Student: The target is a helix-turn-helix domain-containing protein from Enterobacterales: MNNQLKAKISNHMTQVSIGEHLGISSQAVGKWLRKGVIPTKRIVPLCEILNWKVTPHEIDPSSYPNPTDGLPKQGA

The starting binder is a nanobody: QVQLVETGGGLVQPGGSLRLSCTASGFTFSDSYMYWVRQAPGKGLEWLSGISDDGLITSYARSVKGRFTISRDNAKNTLYLQMNSLQPDDTAVYFCVKLEIYPAIRLRVEYWGQGTQVTVSS

This is the structural model for those sequences.
């Protein structure tokens, strides 16, 4: 995960707020951002609490190879 | 009303280059995730490249990485795809796509241009 993406996440929500919404410590969220690796099962929930300002494809294109992977269902 | 208009397609020889443009209107272009998709004759849709609203985050399909470059000019409401080292199997209709997400109702909507034909042939 590149530094521009890390900054975009941090500018939208604090690590404490992310932790509160996901039910994990802010310390665990901080580790994700320092390492640049978010656990796969956490990617979609993280994107949802960020109001989809960042997509699963942007976070992990290996696990989400299409731009709409992990997003809400397509509307009419 | 969302409108996306692709231009810059045409006939090019193998190894050649083209730059596609997508001019956007009817929405706040600088707030939108945008991407390029192509459809080769008799084939399905293939996603190629995407770019974040501010242009700082880009991604590429493995088939085009290193050859194609996505960019945007938010002042001109225009999305670009620079295509280098073109080969016959790059022949396709190329579409510009706008992604809209409505979080409150958990829906996404994709708005498509009409496409521009790219033909790579000797």
């Amino acid at each position: 995960m590149n530094n521009q993406l890390k900054a975009k996440i941090s500018n939208h929500m604090t690590q404490v707020s992310i932790g509160e919404h996901l039910g994990i410590s802010s310390q665990a969220v901080g580790k994700w951002l320092r390492k640049g690796v978010i656990p796969t099962k956490r990617i979609v929930p993280l994107c949802e609490i960020l109001n989809w300002k960042v997509t699963p494809h942007e976070i992990d294109p290996s696990s989400y190879p299409n731009p709409t992977d992990g997003l809400p269902k397509q509307g009419a | 009303q969302v409108q996306l208009v692709e231009t810059g397609g045409g006939l090019v020889q193998p190894g050649g280059s083209l730059r596609l443009s997508c001019t956007a209107s009817g929405f706040t272009f600088s707030d939108s995730y945008m991407y390029w998709v192509r459809q080769a004759p008799g084939k399905g849709l293939e996603w190629l490249s995407g770019i974040s609203d501010d242009g700082l985050i880009t991604s590429y399909a493995r088939s085009v990485k290193g050859r194609f470059t996505i960019s945007r000019d938010n002042a001109k409401n225009t999305l670009y795809l620079q295509m280098n080292s073109l080969q016959p199997d790059d022949t396709a209709v190329y579409f510009c796509v706008k992604l809209e997400i409505y979080p409150a109702i958990r829906l996404r909507v994709e708005y498509w241009g009409q496409g521009t034909q790219v033909t790579v042939s000797s």

Every structure and outcome here is a computed prediction, untested by experiment.

The first candidate is I57V, numbering sequentially along each chain. In the binder's CDR2, I57 rests against target L5 and E58. Does the edit damage predicted binding?

Tutor: It doesn't; predicted binding is about the same. The variant's pose is uncertain, so its contacts can't be read, and the starting design stays.

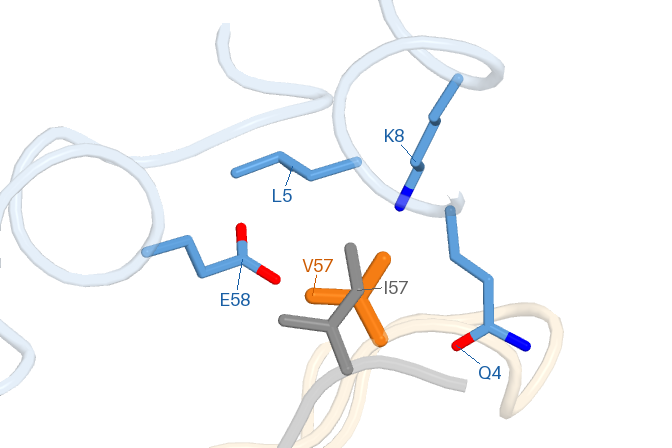
Binder edit I57V, with the old side chain gray, the new one orange, and target Q4, L5, K8 and E58 blue. The close-ups each come from a single predicted structure, whose polar contacts are dashed; a bond that most other predictions lack is treated as absent in the text.

Student: L56, also in CDR2, only grazes target Q4. What consequence does L56I have?

Tutor: Essentially none for predicted binding, so it isn't kept. Isoleucine sits more snugly against Q4, but binder Y33 loses contact with target E58, perhaps offsetting that.

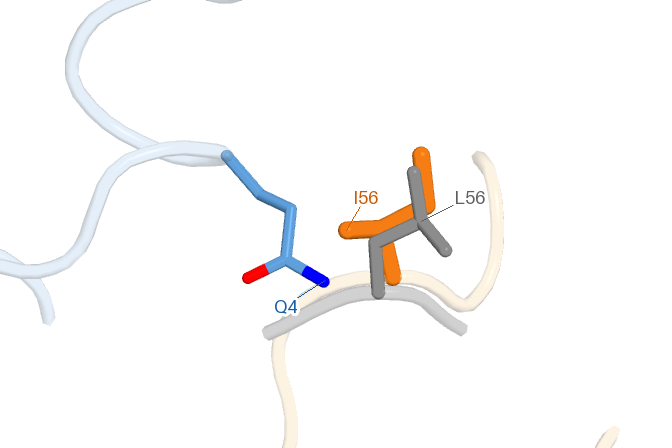
Binder edit L56I beside target Q4.

Student: P103 in CDR3 lies against target W52. True or false: P103Y makes a weaker binder.

Tutor: True, it is predicted to be weaker, with no reliable pose. Proline may hold the loop in a shape that fits W52, which the larger, more flexible tyrosine might not preserve.

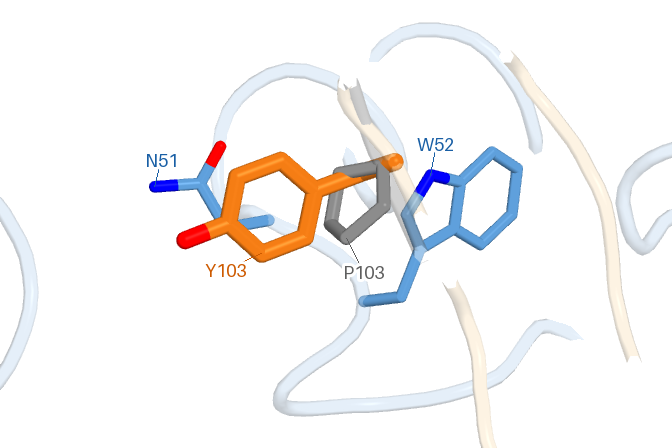
Binder edit P103Y with target N51 and W52.

Student: Nearby, binder I101 touches target W52, L71 and P72. Is I101L affinity-enhancing, affinity-reducing or neutral?

Tutor: Affinity-reducing in the prediction, and the complex can't be placed with confidence. Leucine is similarly hydrophobic but branches farther from the backbone, so this patch probably selects for shape too.

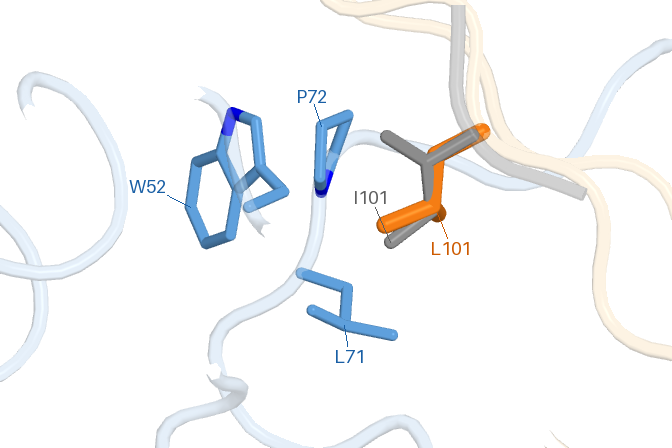
Binder edit I101L with target W52, L71 and P72.

Student: E110 in CDR3 skims target T68 and Q74. Does E110L disrupt association?

Tutor: No, predicted association is largely unaffected, and the edit is left out. Leucine just brushes T68. Binder Y33 gains hydrogen bonds to target K8 and the K53 backbone, while binder W47 shifts from target H57 to T68 and binder S59 loses its hydrogen bond to H57. These changes may balance.

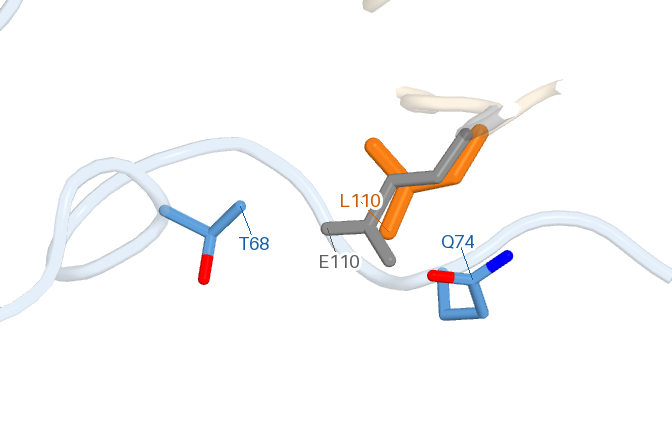
Binder edit E110L with target T68 and Q74.

Student: Assess whether E110G, which removes that lightly touching side chain altogether, damages binding.

Tutor: It does; predicted binding suffers and the pose becomes doubtful. Since leucine is tolerated, the lost charge is an unlikely cause. Glycine may make the base of CDR3 too flexible.

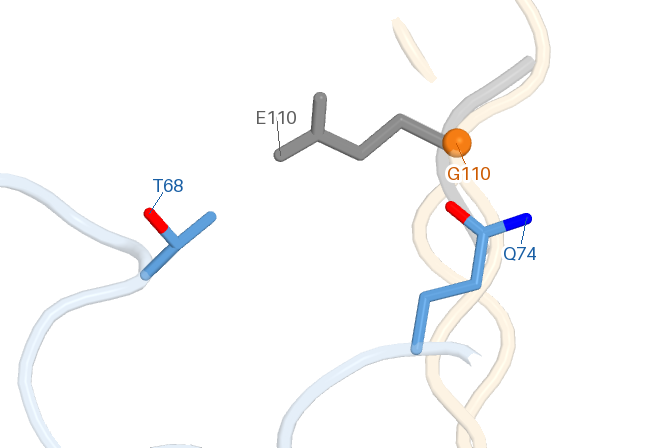
Binder edit E110G with target T68 and Q74.

Student: R108 in CDR3 lies along target T68, L71, K73 and Q74, hydrogen-bonds to the P72 backbone, and pairs its own backbone with K73 and G75. What does R108E do?

Tutor: Predicted binding becomes weaker, without a dependable pose. Glutamate is shorter, and its side chain cannot donate a hydrogen bond to a backbone carbonyl, which probably makes it a poor partner for this loop.

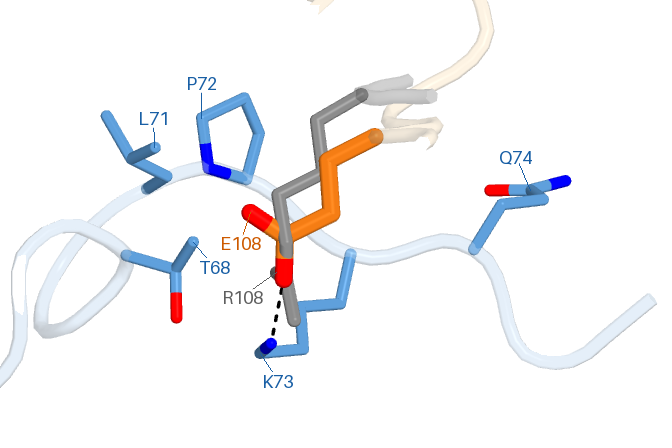
Binder edit R108E with target T68, L71, P72, K73 and Q74.

Student: Y33 in CDR1 leans on target E58. True or false: Y33R weakens binding.

Tutor: False, it is predicted to bind more strongly and becomes the best design so far. Arginine forms a salt bridge with target E58, contacts T55 and hydrogen-bonds to the K53 backbone. A long, positive side chain seems well matched to an acid with a backbone acceptor nearby.

Elsewhere, binder D54 gains a salt bridge to target K8, and binder E110 a hydrogen bond to target Q74. Binder W47 moves from target H57 to T68, and binder S59 loses its bond to H57.

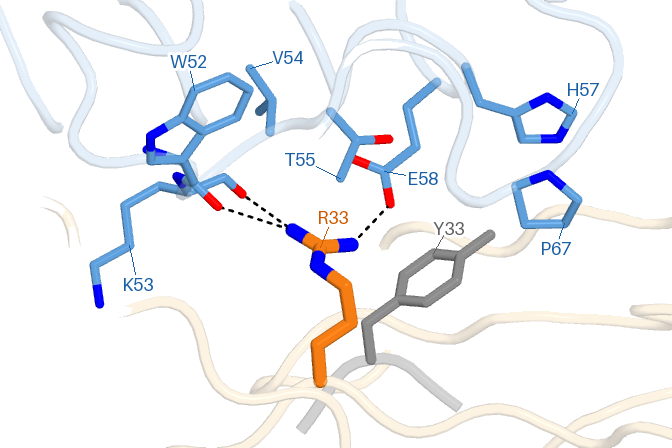
Binder edit Y33R with target residues including K53, T55 and E58.

Student: With Y33R carried forward, binder I57 touches target L5, K8 and E58. How would you classify I57V now?

Tutor: Neutral for predicted affinity, so isoleucine stays. Valine still meets L5 and E58 but no longer K8, suggesting that the extra carbon contributes little.

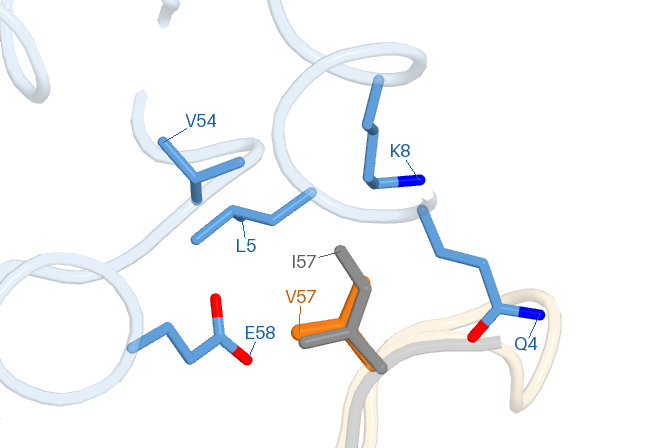
Binder edit I57V with target Q4, L5, K8, V54 and E58.

Student: Binder R108 now contacts target T68, L71 and Q74, with the same hydrogen bonds as before. Does R108A disrupt association?

Tutor: Yes, modelled association is weakened. Alanine keeps target L71 and the backbone pairing with K73 and G75, but loses T68, Q74 and the bond to P72. Other contacts shift too, though the likely lesson is that backbone pairing cannot replace the long side chain.

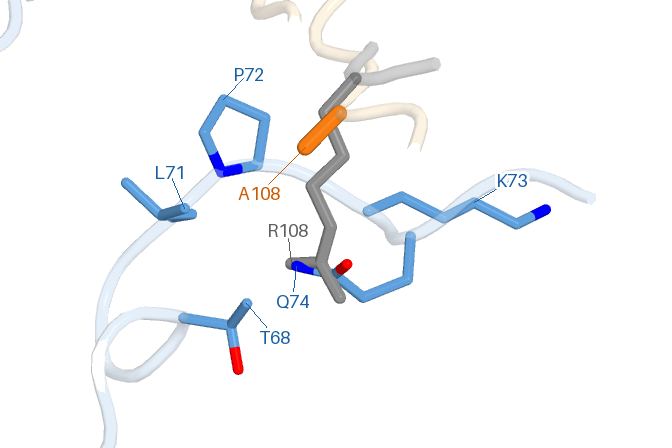
Binder edit R108A with target T68, L71, P72, K73 and Q74.

Student: Its CDR3 neighbor L107 sits against target K73 and G75. Does L107F damage binding?

Tutor: It doesn't; computed binding is stable, and the candidate isn't adopted. Phenylalanine touches only G75, while binder R108 picks up the K73 contact. The aromatic ring appears to offer no advantage.

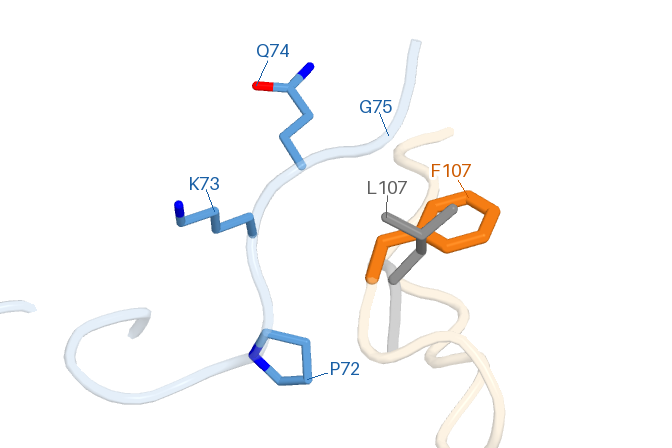
Binder edit L107F with target P72, K73, Q74 and G75.

Student: Back at binder I57, against target L5, K8 and E58, what consequence does I57K have?

Tutor: Predicted binding becomes far weaker, and no trustworthy pose emerges. Lysine might seem a partner for E58, but it would also bring charge beside hydrophobic L5 and positive K8. With valine tolerated, this site appears to prefer a compact nonpolar residue.

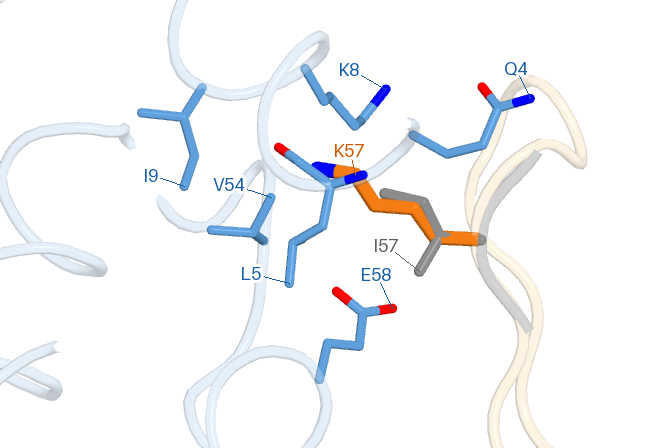
Binder edit I57K, laid onto the earlier design's pose, with target residues including L5, K8 and E58.

Student: S59 in CDR2 now hardly reaches target H57. True or false: S59G makes a weaker binder.

Tutor: False, it is predicted to be far stronger, and this is now the best design so far. Glycine itself has little contact with H57, but the backbone of binder Y60 gains a hydrogen bond to it, and binder R108 settles against target K73. Removing the side chain may let the strand approach or bend more favorably, although the contacts don't fully explain so large a gain.

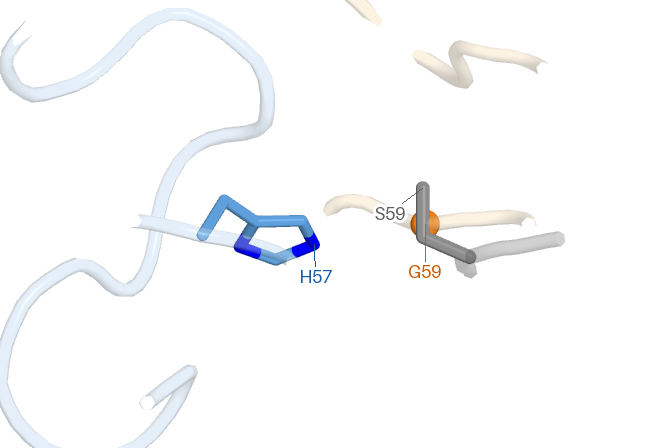
Binder edit S59G beside target H57.

Student: With Y33R and S59G in place, binder R108 lies against target P72, K73 and Q74 and hydrogen-bonds to the P72 backbone. How does R108Q classify?

Tutor: Strongly affinity-reducing in the prediction, with an unresolved pose. Glutamine can donate hydrogen bonds, so polarity alone seems insufficient. Arginine's reach or charge, or both, probably matter.

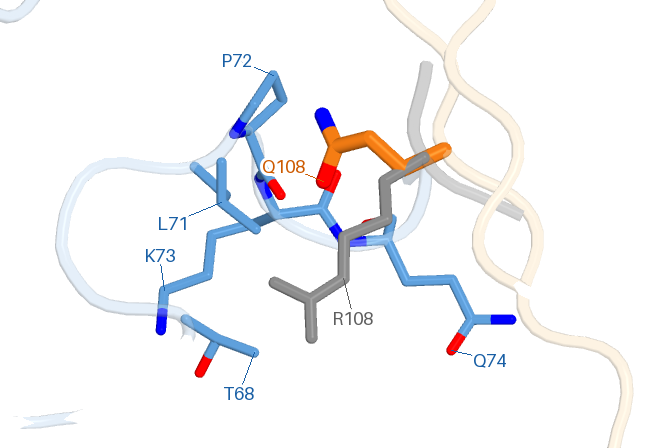
Binder edit R108Q, laid onto the earlier design's pose, with target T68, L71, P72, K73 and Q74.

Student: Binder L56 now rests on target Q4. Does L56I disrupt association in this setting?

Tutor: Yes, predicted association is weakened. Isoleucine keeps Q4, while binder P103 loses its contact with target W52. The local contacts don't explain the result, but an edit that is neutral in one design can evidently be costly in another.

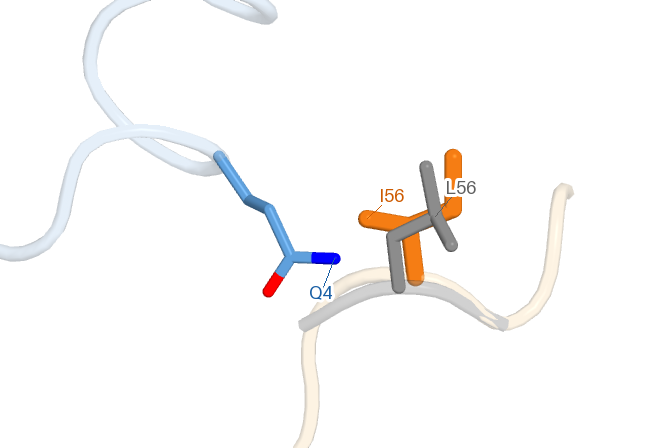
Binder edit L56I with target Q4.

Student: Assess whether R108T damages binding, replacing the binder arginine that lies along target P72, K73 and Q74.

Tutor: It does; predicted binding suffers greatly. Threonine touches target L71, hydrogen-bonds to the P72 backbone and pairs backbones with K73 and G75, but lacks arginine's packing along P72 to Q74. Among other shifts, binder D53 and D54 lose salt bridges to target K53 and K8, respectively. Again, hydrogen bonds seem insufficient without the long, positive side chain.

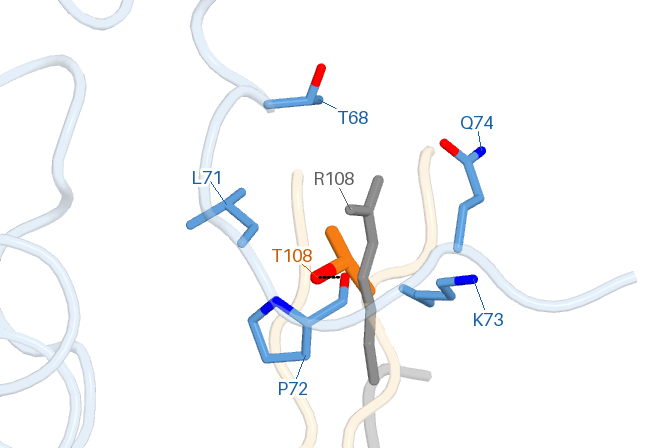
Binder edit R108T with target T68, L71, P72, K73 and Q74.

Student: G50 in CDR2 makes only glancing contact with target P67. What follows from G50L?

Tutor: Predicted binding becomes weaker. Leucine reaches target H57, E58 and P67, and binder R33 gains a hydrogen bond to the target W52 backbone, but the same D53 and D54 salt bridges disappear. The added bulk may nudge CDR2 away from more valuable interactions.

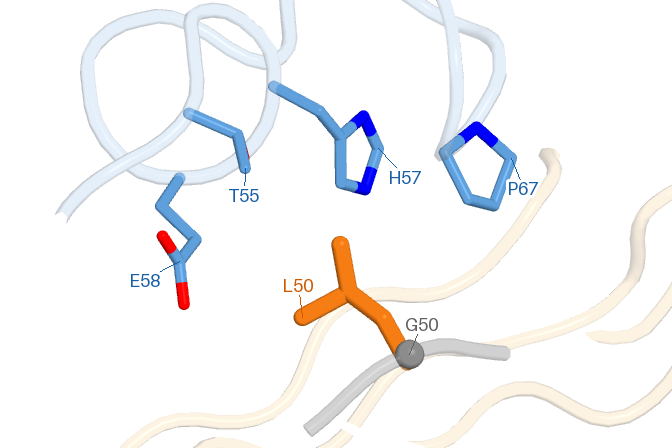
Binder edit G50L with target T55, H57, E58 and P67.

Student: Binder E110 now lies against target Q74. True or false: E110A weakens binding.

Tutor: False, predicted binding strengthens, and the edit is kept. Alanine scarcely meets Q74, while binder R108 gains a hydrogen bond to the target T68 backbone. Perhaps removing a nearby acid frees the arginine, and alanine does so without leucine's bulk or glycine's flexibility. That is tentative, because those other edits belong to the starting design.

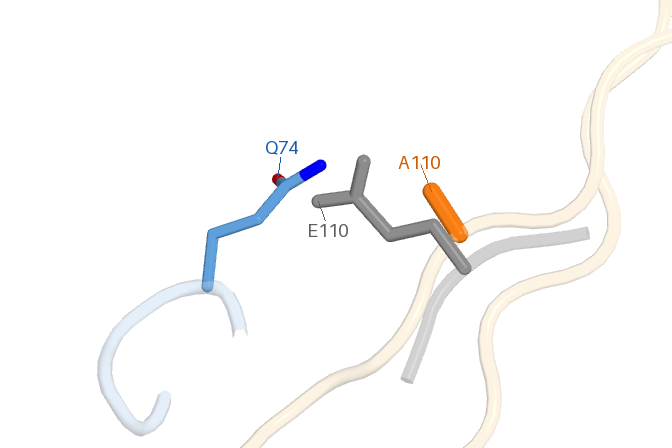
Binder edit E110A beside target Q74.

Student: Which design comes out best overall?

Tutor: The one carrying Y33R, S59G and E110A, which is predicted to bind far better than the start and has a confidently modelled interface: QVQLVETGGGLVQPGGSLRLSCTASGFTFSDSRMYWVRQAPGKGLEWLSGISDDGLITGYARSVKGRFTISRDNAKNTLYLQMNSLQPDDTAVYFCVKLEIYPAIRLRVAYWGQGTQVTVSS

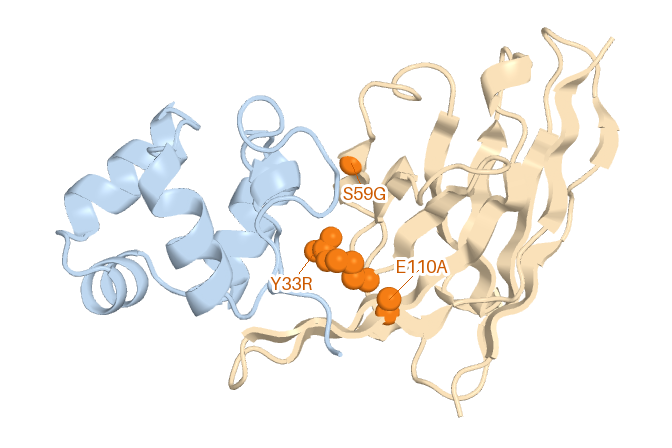
The final complex, with the target pale blue, the binder pale orange and the side chains that differ from the start as orange spheres.

Student: So what does this target want from a binder?

Tutor: The predictions favor complementary charges: binder R33 against target E58, binder D53 and D54 against target K8, with D53 also reaching target K53, and binder R106 against target E48. Of these, only position 33 is examined by an edit.

They also favor well-fitted nonpolar contacts. Binder I101 and P103 cover target W52, and isoleucine or valine at binder position 57 suits target L5. Binder Y35, W47 and A61 line the target's P67 and T68 patch. Along the target's P72 to G75 stretch, arginine at binder position 108 outperforms glutamate, alanine, glutamine and threonine.

Small residues are favored where they seem to help neighbors engage: glycine at binder position 59, beside the backbone bond from Y60 to target H57, and alanine at 110, near R108. On the binder, the predictions argue against replacing R108, reshaping the I101 and P103 contacts, or placing lysine at 57, leucine at 50 or glycine at 110. Even the conservative L56I is best avoided once R33 and G59 are present.